Client: How does an antibody grip a site where greasy side chains lie among threonines and charged residues, spread over loops, strands and a helix? The target is a DUF7508 domain-containing protein from a Candidatus Bathyarchaeota archaeon.

Target sequence: MVLVIKTLKTYTKEIVGKETNNFGCYELLATTVNVHYIGEGKVRDQLLSHFNGGNAPCPGTKFYRVEYTGSKEKAVQKQNALLKAYEKKYGRLPKYNQKKHA

Starting antibody Fv: VH: QVQLVQSGAEVKKPGSSVKVSCRASGGTFRRYVISWVRQAPGQGLEWMGGILPQVNEAHYAQKFQGRVTITADASTSTAYMELSSLRSEDTAVYYCARDLQPYTTLLPDNYGVLAYWGQGTLVTVSS VL: AIRMTQSPSSVSASVGDRVTITCRASQSIKSYLAWYQQKPGKAPKLLIYSASTLQSGVPSRFSGSGSGTDFTLTISSLQPEDFATYYCQQYFQLPLTFGPGTKVDIK

The predicted pose of the binder on its target:
């Protein structure tokens, strides 16, 4: 298995605006040690939706990283793998991946 | 081949500040967390905080929050730790240490495994 | 913060002895445990990470075991260069925390 090291980026509209809108999997981080959302989809659209005022805000996000997957199916598979790894370590889903029941 | 070289010993008065440097070589500076660990004479090891130079994000142990500032300069591959409002109990050897593996955010991982250490910097605080 | 304890605090031993040091975490840290050796006047040296994985260049007489809260460092046949203080350290979560150390002295 080849380990891919992904560059962590600052979560600003300027930096996010430079992403392509291809399918991928991404992480939102409150700190370099606190992943609080793991998502997939068309990366630029998805990342923009998580700013305040977006369709799915994730307050407190300071950083993100992305893996472009080439297809929606691979993006979903990668998201599921990352969520399982997170849950194995912490016994719960990331803060913003938890379902809301109201 | 990974080497961390720290600045020299310092003698400080109570109430002053100290800034210790840690120059790294033998690897990609930006991708590895640098931690600061201190050891008072005859005592154990105490983690103070660490920084990821890639995004210049630092974390601190609660005990030092507000008194310690950890920074990094990627252009010189150097990390710094500044401790303010010094007291006699801050007399210690201060170490920098680099993580074994480059930073990733996903588990499982070995972040916090302090594989490479500087030689230490003795800071003596006396009146 | 996760508290780490070690037992014994010190041990006197002879060259060739089997030395066992235990480390206990205040909560499960799974296998996120490292062991360090420190000689007087020197920086700590990483011996073991992931509870049982030897760092490159560490002699095979060192071994680690355990998971969850209880961990053991074993030196199968103590050598003259092994007289030192040994620390465990958890890296399951921040803040990183160390055990108080175990001093291995010559008998």
């Amino acid at each position: 298995m080849v380990l891919v090291i992904k560059t962590l980026k600052t979560y600003t509209k300027e930096i996010v605006g430079k992403e392509t809108n291809n399918f991928g999997c991404y992480e939102l981080l409150a700190t370099t040690v606190n992943v609080h959302y793991i998502g997939e989809g068309k990366v630029r659209d998805q990342l923009l939706s998580h700013f305040n005022g977006g369709n799915a805000p994730c307050p407190g996000t300071k950083f993100y990283r992305v893996e472009y997957t080439g297809s929606k199916e691979k993006a979903v598979q990668k998201q599921n793998a990352l969520l399982k790894a997170y849950e194995k370590k912490y016994g719960r889903l990331p803060k913003y991946n938890q379902k809301k029941h109201a | 081949q990974v080497q961390l070289v720290q600045s020299g010993a310092e003698v400080k008065k109570p109430g002053s500040s100290v800034k210790v440097s840690c120059r790294a070589s033998g690897g990609t500076f930006r991708r590895y967390v640098i931690s600061w660990v201190r050891q008072a004479p005859g005592q154990g090891l105490e983690w103070m905080g660490g920084i990821l130079p890639q995004v210049n994000e630092a974390h601190y142990a609660q005990k030092f929050q507000g008194r310690v500032t950890i920074t990094a300069d990627a252009s010189t591959s150097t990390a710094y730790m500044e401790l303010s409002s010094l007291r006699s109990e801050d007399t210690a050897v201060y170490y920098c240490a680099r993580d074994l593996q480059p930073y990733t955010t996903l588990l499982p991982d070995n972040y916090g495994v302090l594989a490479y250490w500087g030689q230490g910097t003795l800071v003596t605080v006396s009146s | 913060a996760i508290r780490m304890t070690q037992s014994p605090s010190s041990v006197s031993a002879s060259v060739g002895d089997r030395v066992t040091i235990t480390c206990r975490a205040s909560q499960s840290i799974k296998s996120y445990l490292a062991w360090y050796q420190q000689k007087p006047g020197k920086a700590p040296k990483l011996l073991i990470y992931s509870a049982s994985t030897l760092q490159s260049g560490v002699p095979s007489r060192f071994s680690g075991s355990g998971s969850g809260t209880d961990f053991t460092l074993t030196i199968s046949s103590l050598q003259p260069e092994d007289f030192a203080t040994y620390y465990c350290q958890q890296y399951f979560q921040l803040p990183l925390t160390f055990g108080p150390g175990t001093k291995v002295d010559i008998k």

Consultant: It has to cover the greasy parts while leaving buried polar groups with partners. Every structure and binding effect here comes from computation, not experiment. Numbering is sequential along each chain; residues marked heavy or light are the antibody's, and the rest are the target's.

Client: The first candidate changes heavy glutamate 57 to tyrosine and heavy threonine 105 to glutamate. The glutamate rests on Thr32 and Phe63; the threonine hydrogen-bonds to Glu27 and Arg65 and touches Leu29 and Val35. What happens to binding?

Consultant: It is predicted to stay level, so we keep the start. Heavy Tyr57 adds contact with Thr31 and a hydrogen bond to Lys62, while heavy Glu105 keeps only a backbone bond to Arg65. Gain and loss may cancel.

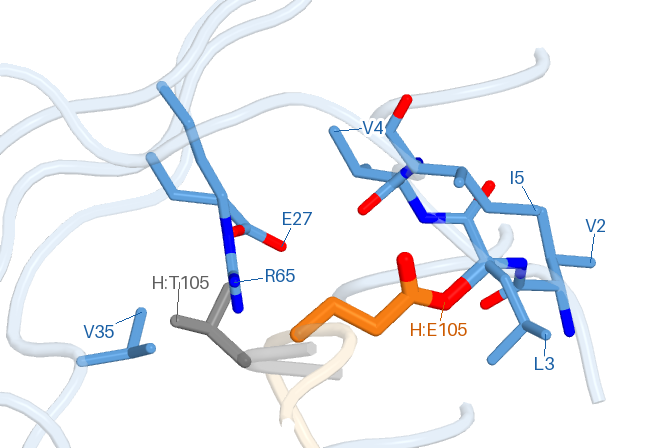
Heavy threonine 105 to glutamate near Glu27, Val35 and Arg65, with the old side chain gray, the new one orange and target residues blue. Each close-up shows one of several predicted models, with close polar atoms joined by dashes; the text counts only contacts that most of the models share.

Client: Rate heavy threonine 104 to valine, heavy threonine 105 to leucine and light phenylalanine 92 to methionine. Heavy Thr104 grazes Arg65, heavy Thr105 bonds to it and Glu27, and light Phe92 lies against Lys89.

Consultant: Harmful, most likely, in the model. No reliable pose emerges. Two greasy replacements beside charged target residues may fit poorly.

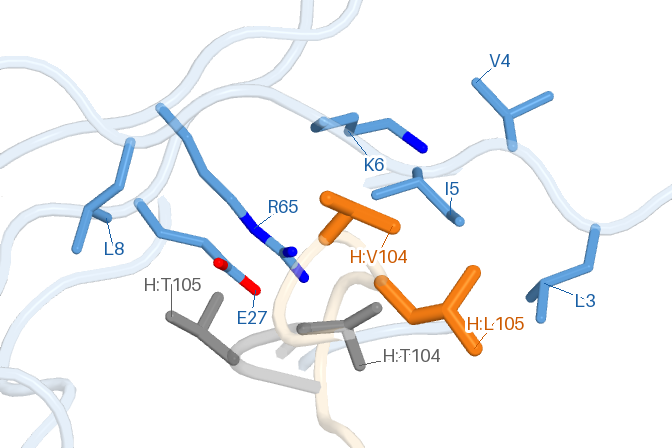
Heavy threonine 104 to valine and threonine 105 to leucine, overlaid near Glu27 and Arg65.

Client: Do heavy leucine 106 to tyrosine, heavy leucine 107 to isoleucine and light phenylalanine 92 to tyrosine do anything? The originals touch Leu82, Ala85 (faintly) and Lys89, respectively.

Consultant: Yes, they greatly weaken predicted binding, and the placement becomes uncertain. A ring at heavy 106 could be too bulky, though any of the three might contribute.

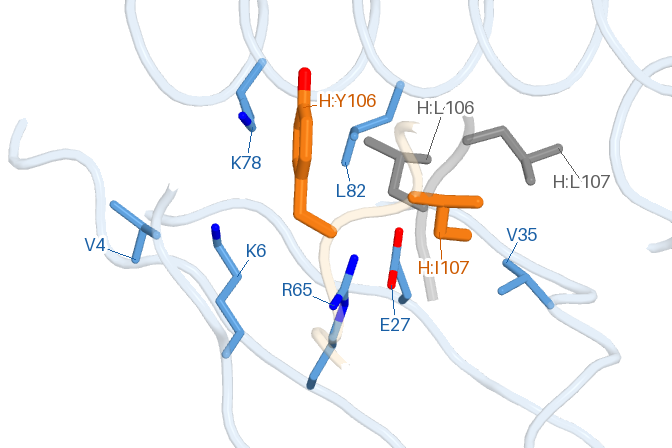
Heavy leucine 106 to tyrosine and leucine 107 to isoleucine, overlaid near Val35, Arg65 and Leu82.

Client: Are heavy glutamate 57 to tryptophan, tyrosine 103 to glutamine and threonine 104 to tryptophan favourable? Heavy Glu57 meets Thr32 and Phe63, heavy Tyr103 covers Leu8 and Thr32 and bonds to the latter's backbone, and heavy Thr104 skims Arg65.

Consultant: Strongly unfavourable, by prediction, with no settled pose. Removing a well-placed ring while adding two large ones plausibly spoils the fit.

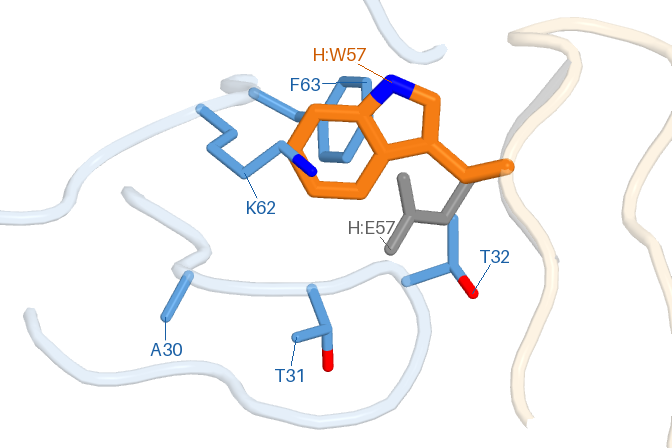
Heavy glutamate 57 to tryptophan, overlaid near Thr32, Lys62 and Phe63.

Client: Heavy Arg31 leans on Ile5, and light Lys30 bonds to the backbone of Lys88 and Lys89. Do heavy arginine 31 to asparagine and light lysine 30 to glutamate strengthen binding?

Consultant: No, modelled binding gets much weaker, and the pose is unreliable. Glutamate cannot donate hydrogen bonds to backbone carbonyls as lysine can, which may matter here.

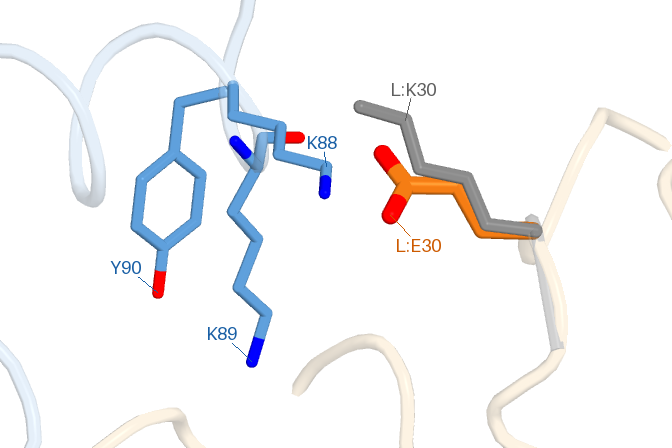
Light lysine 30 to glutamate, overlaid near Lys88, Lys89 and Tyr90.

Client: What happens with heavy valine 55 to methionine and leucine 106 to glutamate? The valine nestles against Leu8 and Phe63, the leucine against Leu82.

Consultant: Predicted binding deteriorates sharply, without a dependable pose. One greasy contact receives a longer side chain and the other a charge; either could be disruptive.

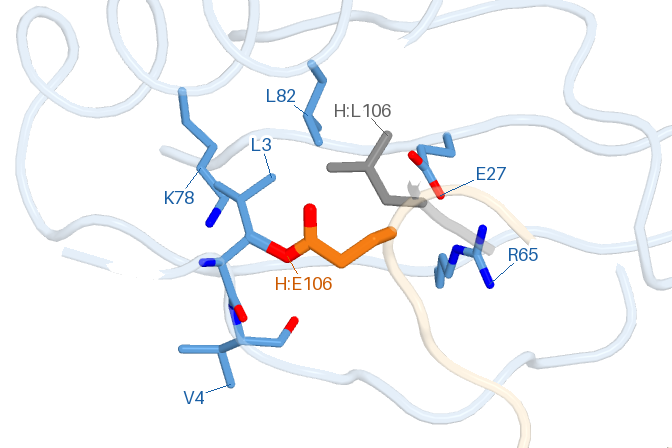
Heavy leucine 106 to glutamate near Glu27, Arg65 and Leu82.

Client: Rate light tyrosine 32 to proline, phenylalanine 92 to isoleucine and leucine 94 to aspartate. Both rings lie on Lys89, and the leucine on Val33.

Consultant: Very harmful, the model suggests, and it finds no convincing placement. Lys89's hydrocarbon stem presumably loses its aromatic cover, while Val33 would face a charge.

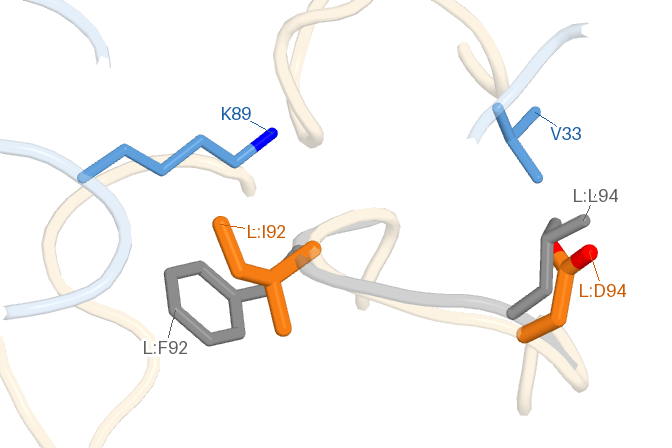
Light leucine 94 to aspartate and phenylalanine 92 to isoleucine, overlaid near Val33 and Lys89.

Client: Do heavy tyrosine 103 to valine and light phenylalanine 92 to tryptophan matter? The tyrosine spans Leu8 and Thr32; the phenylalanine touches Lys89.

Consultant: Yes, expected binding falls steeply and the pose is unresolved. Valine probably lacks the tyrosine's reach and cannot supply a side-chain hydrogen bond, but the tryptophan may share the blame.

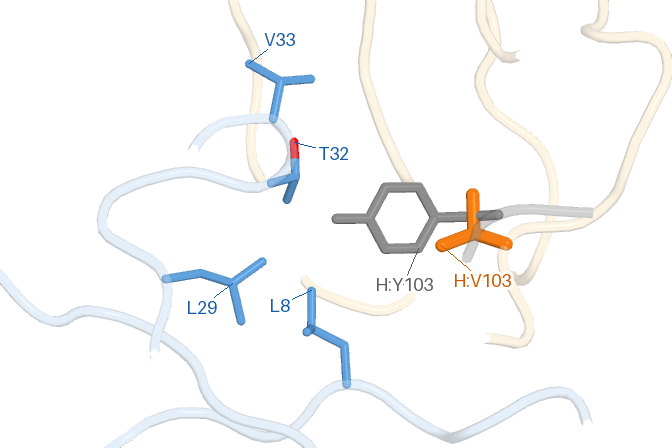
Heavy tyrosine 103 to valine, overlaid near Leu8, Leu29 and Thr32.

Client: Are heavy aspartate 99 to glycine, leucine 106 to valine and proline 108 to tyrosine favourable? Only the leucine has a steady contact, with Leu82.

Consultant: Strongly favourable, as predicted, making this the best design so far. Heavy Val106 meets Val33, Val35 and Tyr90 and bonds through its backbone to Lys89; heavy Tyr108 reaches Met1 and Leu3. Heavy Glu57 and Tyr111 gain hydrogen bonds to Thr32, although heavy Thr105 loses its bonds to Glu27 and Arg65. Heavy Gly99 makes no lasting contact. Together the mutations seem to let this third heavy loop resettle onto greasy surface.

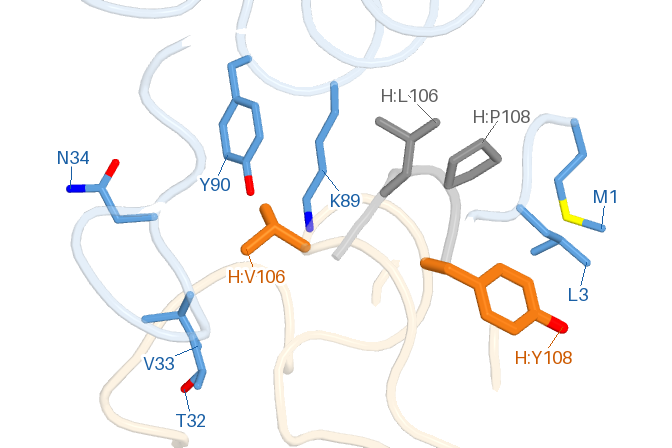
Heavy leucine 106 to valine and proline 108 to tyrosine, with the old binder overlaid, near Met1, Leu3, Val33 and Tyr90.

Client: On that design, do heavy tyrosine 103 to phenylalanine, threonine 104 to leucine and valine 106 to leucine strengthen binding? They currently meet Leu8 and Thr32, Arg65 through a backbone bond, and the patch around Val35, respectively.

Consultant: No, computed binding gets far weaker, with no trustworthy pose. Losing the tyrosine's hydroxyl may cost its bond to Thr32, and the leucines may crowd the loop.

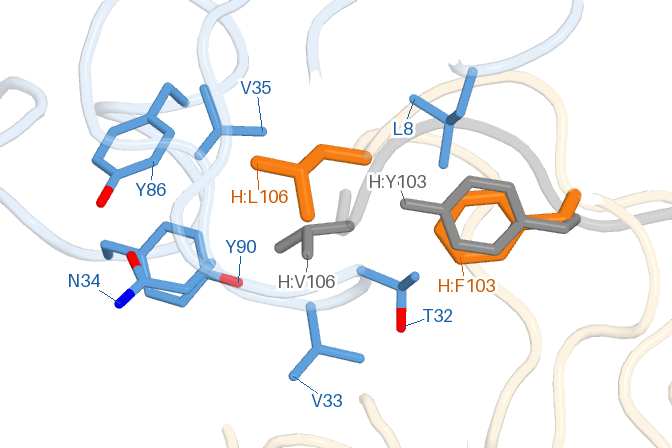
Heavy valine 106 to leucine and tyrosine 103 to phenylalanine near Leu8, Thr32, Val35 and Tyr90.

Client: What happens with heavy valine 106 to leucine and tyrosine 111 to alanine? The valine sits in that same patch; the tyrosine bonds to Thr32 and covers Val33.

Consultant: Binding is expected to deteriorate badly. Heavy Leu106 touches Tyr86 and Tyr90 but loses both target valines and the Lys89 bond, while heavy Ala111 holds nothing steadily. Uncovering Val33 from two sides is a plausible cause.

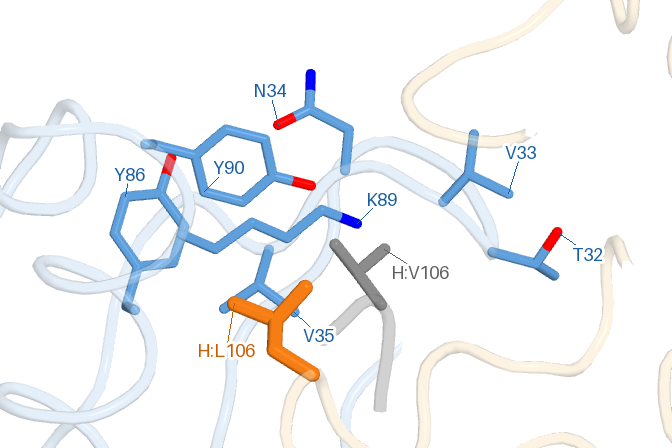
Heavy valine 106 to leucine near Val33, Val35, Tyr86 and Tyr90.

Client: Rate heavy threonine 104 to tryptophan, light tyrosine 32 to phenylalanine and light leucine 94 to isoleucine. The threonine's backbone bonds to Arg65; the others touch Lys89 and Val33.

Consultant: Harmful, by prediction. The light replacements keep their partners, while heavy Trp104 trades the Arg65 bond for contact with Leu3 and Ile5. That may be a poor exchange.

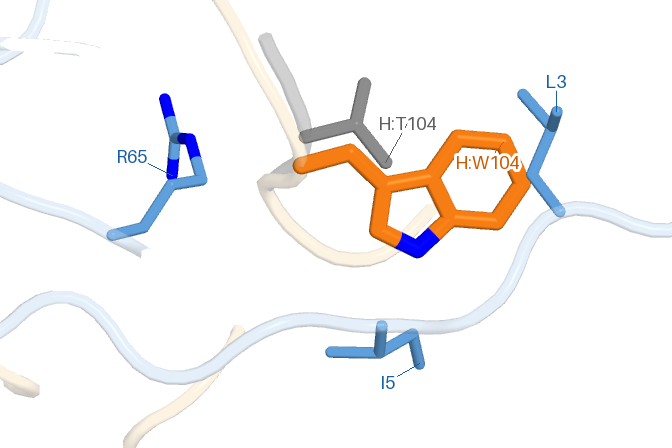
Heavy threonine 104 to tryptophan near Leu3, Ile5 and Arg65.

Client: Do heavy leucine 107 to serine and light phenylalanine 92 to tryptophan change anything? The leucine now lies along Ala85, Tyr86, Lys89 and Tyr90; the phenylalanine meets Lys89.

Consultant: Yes, they markedly weaken modelled binding. Heavy Ser107 keeps just a backbone bond to Lys89, which light Trp92 still touches. Lost greasy cover on the helix may explain it.

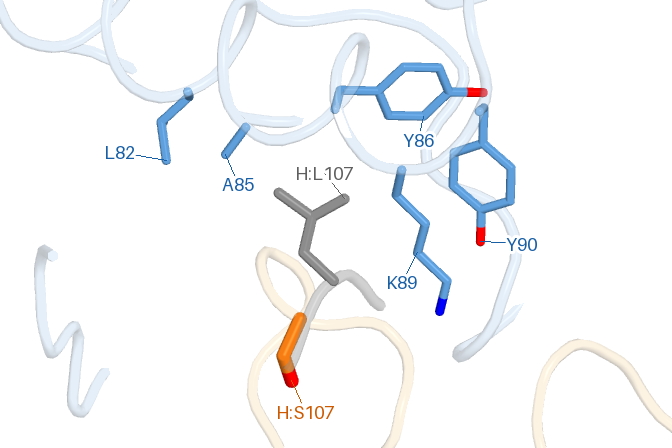
Heavy leucine 107 to serine near Ala85, Tyr86, Lys89 and Tyr90.

Client: Are heavy arginine 31 to aspartate and alanine 115 to glycine favourable? The arginine now only brushes Ile5, and the alanine has no steady partner.

Consultant: Favourable in the prediction, so this becomes the best design so far. Neither new residue holds the target. Heavy Thr105 regains its Glu27 bond, while heavy Leu107 leaves Tyr86 and heavy Tyr108 leaves Leu3. The contacts offer no clear explanation; extra loop freedom or less positive charge facing a lysine-rich target might help.

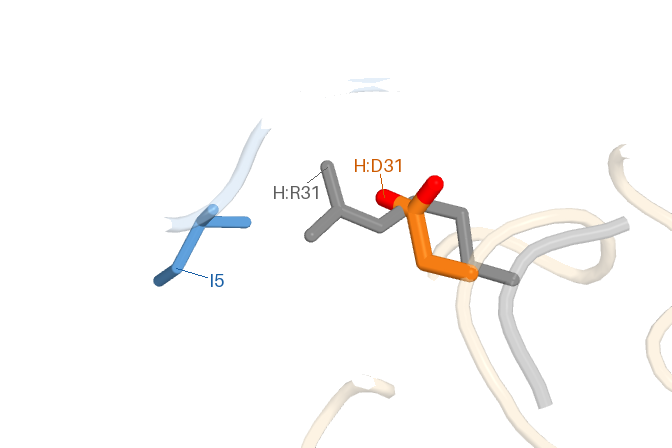
Heavy arginine 31 to aspartate near Ile5.

Client: From there, do heavy leucine 107 to alanine and tyrosine 108 to leucine strengthen binding? The leucine now just grazes Lys89; the tyrosine lies against Val35, Tyr86, Lys89 and Tyr90, with a backbone bond to Lys89.

Consultant: No, predicted binding stays about the same, and neither is kept. Heavy Leu108 hardly reaches Lys89, but heavy Ala107 and Val106 settle on Ala85. The loop apparently compensates by repacking.

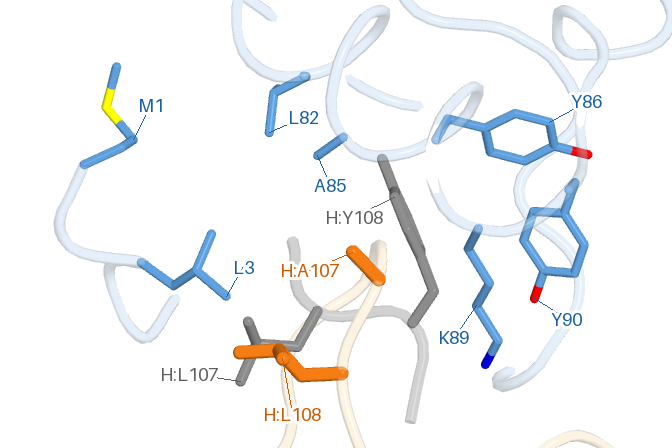
Heavy tyrosine 108 to leucine and leucine 107 to alanine near Ala85, Tyr86, Lys89 and Tyr90.

Client: What happens with heavy arginine 30 to tyrosine, glutamate 57 to isoleucine and threonine 104 to valine? The arginine skims Thr7, and the threonine skims Leu3, Val4 and Arg65. The glutamate touches Thr31 and Phe63, hydrogen-bonds to Thr32 and forms a salt bridge with Lys62.

Consultant: Computed binding deteriorates severely, leaving no credible pose. Isoleucine can make none of those polar links, so it is the likeliest suspect.

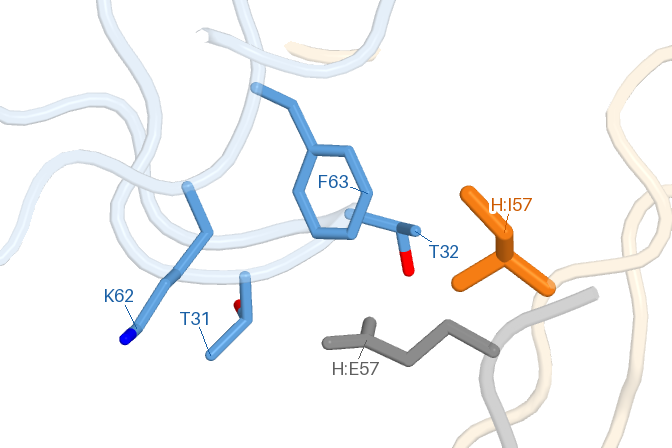
Heavy glutamate 57 to isoleucine near Thr31, Thr32, Lys62 and Phe63.

Client: Rate heavy valine 55 to threonine and light tyrosine 32 to serine. The valine touches Leu8 and Phe63, the tyrosine Lys89.

Consultant: Very harmful, according to the model. Heavy Thr55 keeps both partners and adds Thr32, but light Ser32 loses Lys89. Heavy Asp109 pairs with that lysine, while heavy Tyr111 loses its Thr32 bond. The missing ring and a hydroxyl in a greasy spot could both cost.

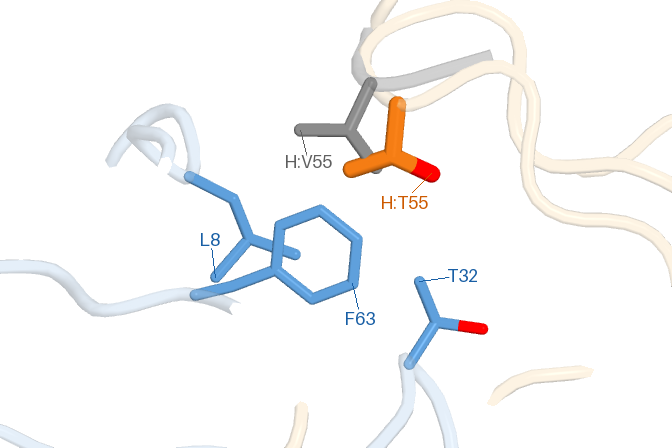
Heavy valine 55 to threonine near Leu8, Thr32 and Phe63.

Client: Do heavy leucine 52 to proline and leucine 107 to alanine have any effect? The first rests on Thr32; the second grazes Lys89.

Consultant: Yes, they weaken predicted binding considerably. Heavy Pro52 scarcely meets Thr32, and heavy Gln54 and Glu57 lose their bonds to the backbone of Leu8 and Thr32. Heavy Ala107 still grazes Lys89 and appeared earlier in a neutral pair, so I suspect proline distorts the second heavy loop.

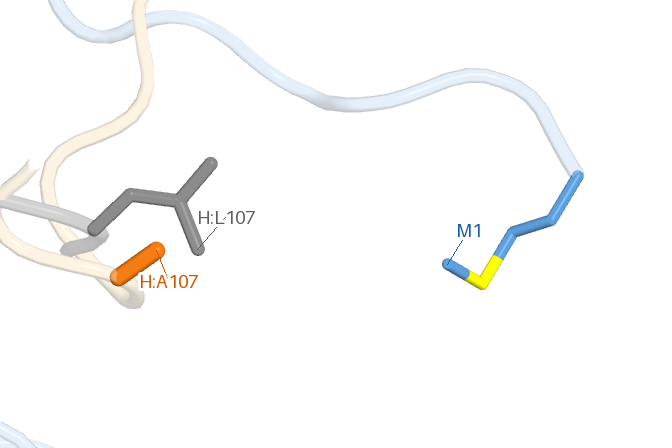
Heavy leucine 107 to alanine near Met1.

Client: Which design comes out best overall?

Consultant: The one carrying heavy arginine 31 to aspartate, aspartate 99 to glycine, leucine 106 to valine, proline 108 to tyrosine and alanine 115 to glycine. It is predicted to bind far better than the start, with moderate confidence in its interface.

Final sequence: VH: QVQLVQSGAEVKKPGSSVKVSCRASGGTFRDYVISWVRQAPGQGLEWMGGILPQVNEAHYAQKFQGRVTITADASTSTAYMELSSLRSEDTAVYYCARGLQPYTTVLYDNYGVLGYWGQGTLVTVSS VL: AIRMTQSPSSVSASVGDRVTITCRASQSIKSYLAWYQQKPGKAPKLLIYSASTLQSGVPSRFSGSGSGTDFTLTISSLQPEDFATYYCQQYFQLPLTFGPGTKVDIK

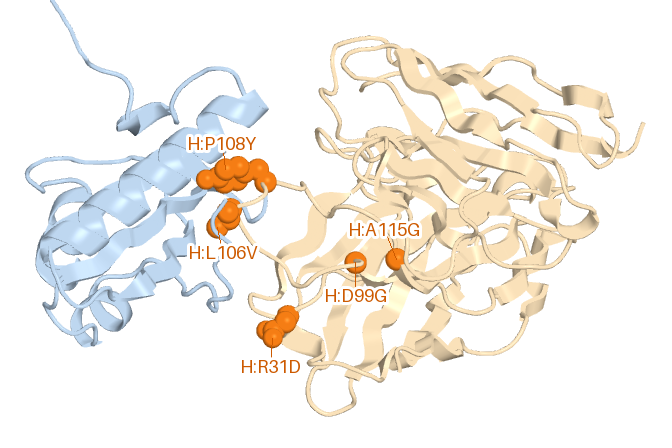
The final complex, with the target pale blue, the binder pale orange and side chains that differ from the start as orange spheres.

Client: So what does this target want?

Consultant: The predictions favor a hydrogen-bonding network around Thr32, supplied by heavy Glu57, His59, Tyr103 and Tyr111, with heavy Glu57 also pairing with Lys62. Beside it, they favor greasy heavy Leu52 and Val55, and heavy Gln54 bonding to Leu8's backbone. The third heavy loop does well with threonines at 104 and 105 near Arg65, a compact valine at 106 and nonpolar cover for the helix, where tyrosine at 108 serves but seems replaceable. Light Tyr32 and Phe92 provide rings for Lys89, and light Leu94 covers Val33.

Avoid, on these predictions, replacing heavy Tyr103, putting greasy or bulky residues at heavy 104, introducing proline at heavy 52, stripping those light rings or adding polar groups to greasy contacts. Every candidate combines mutations, so each single-position preference remains an inference.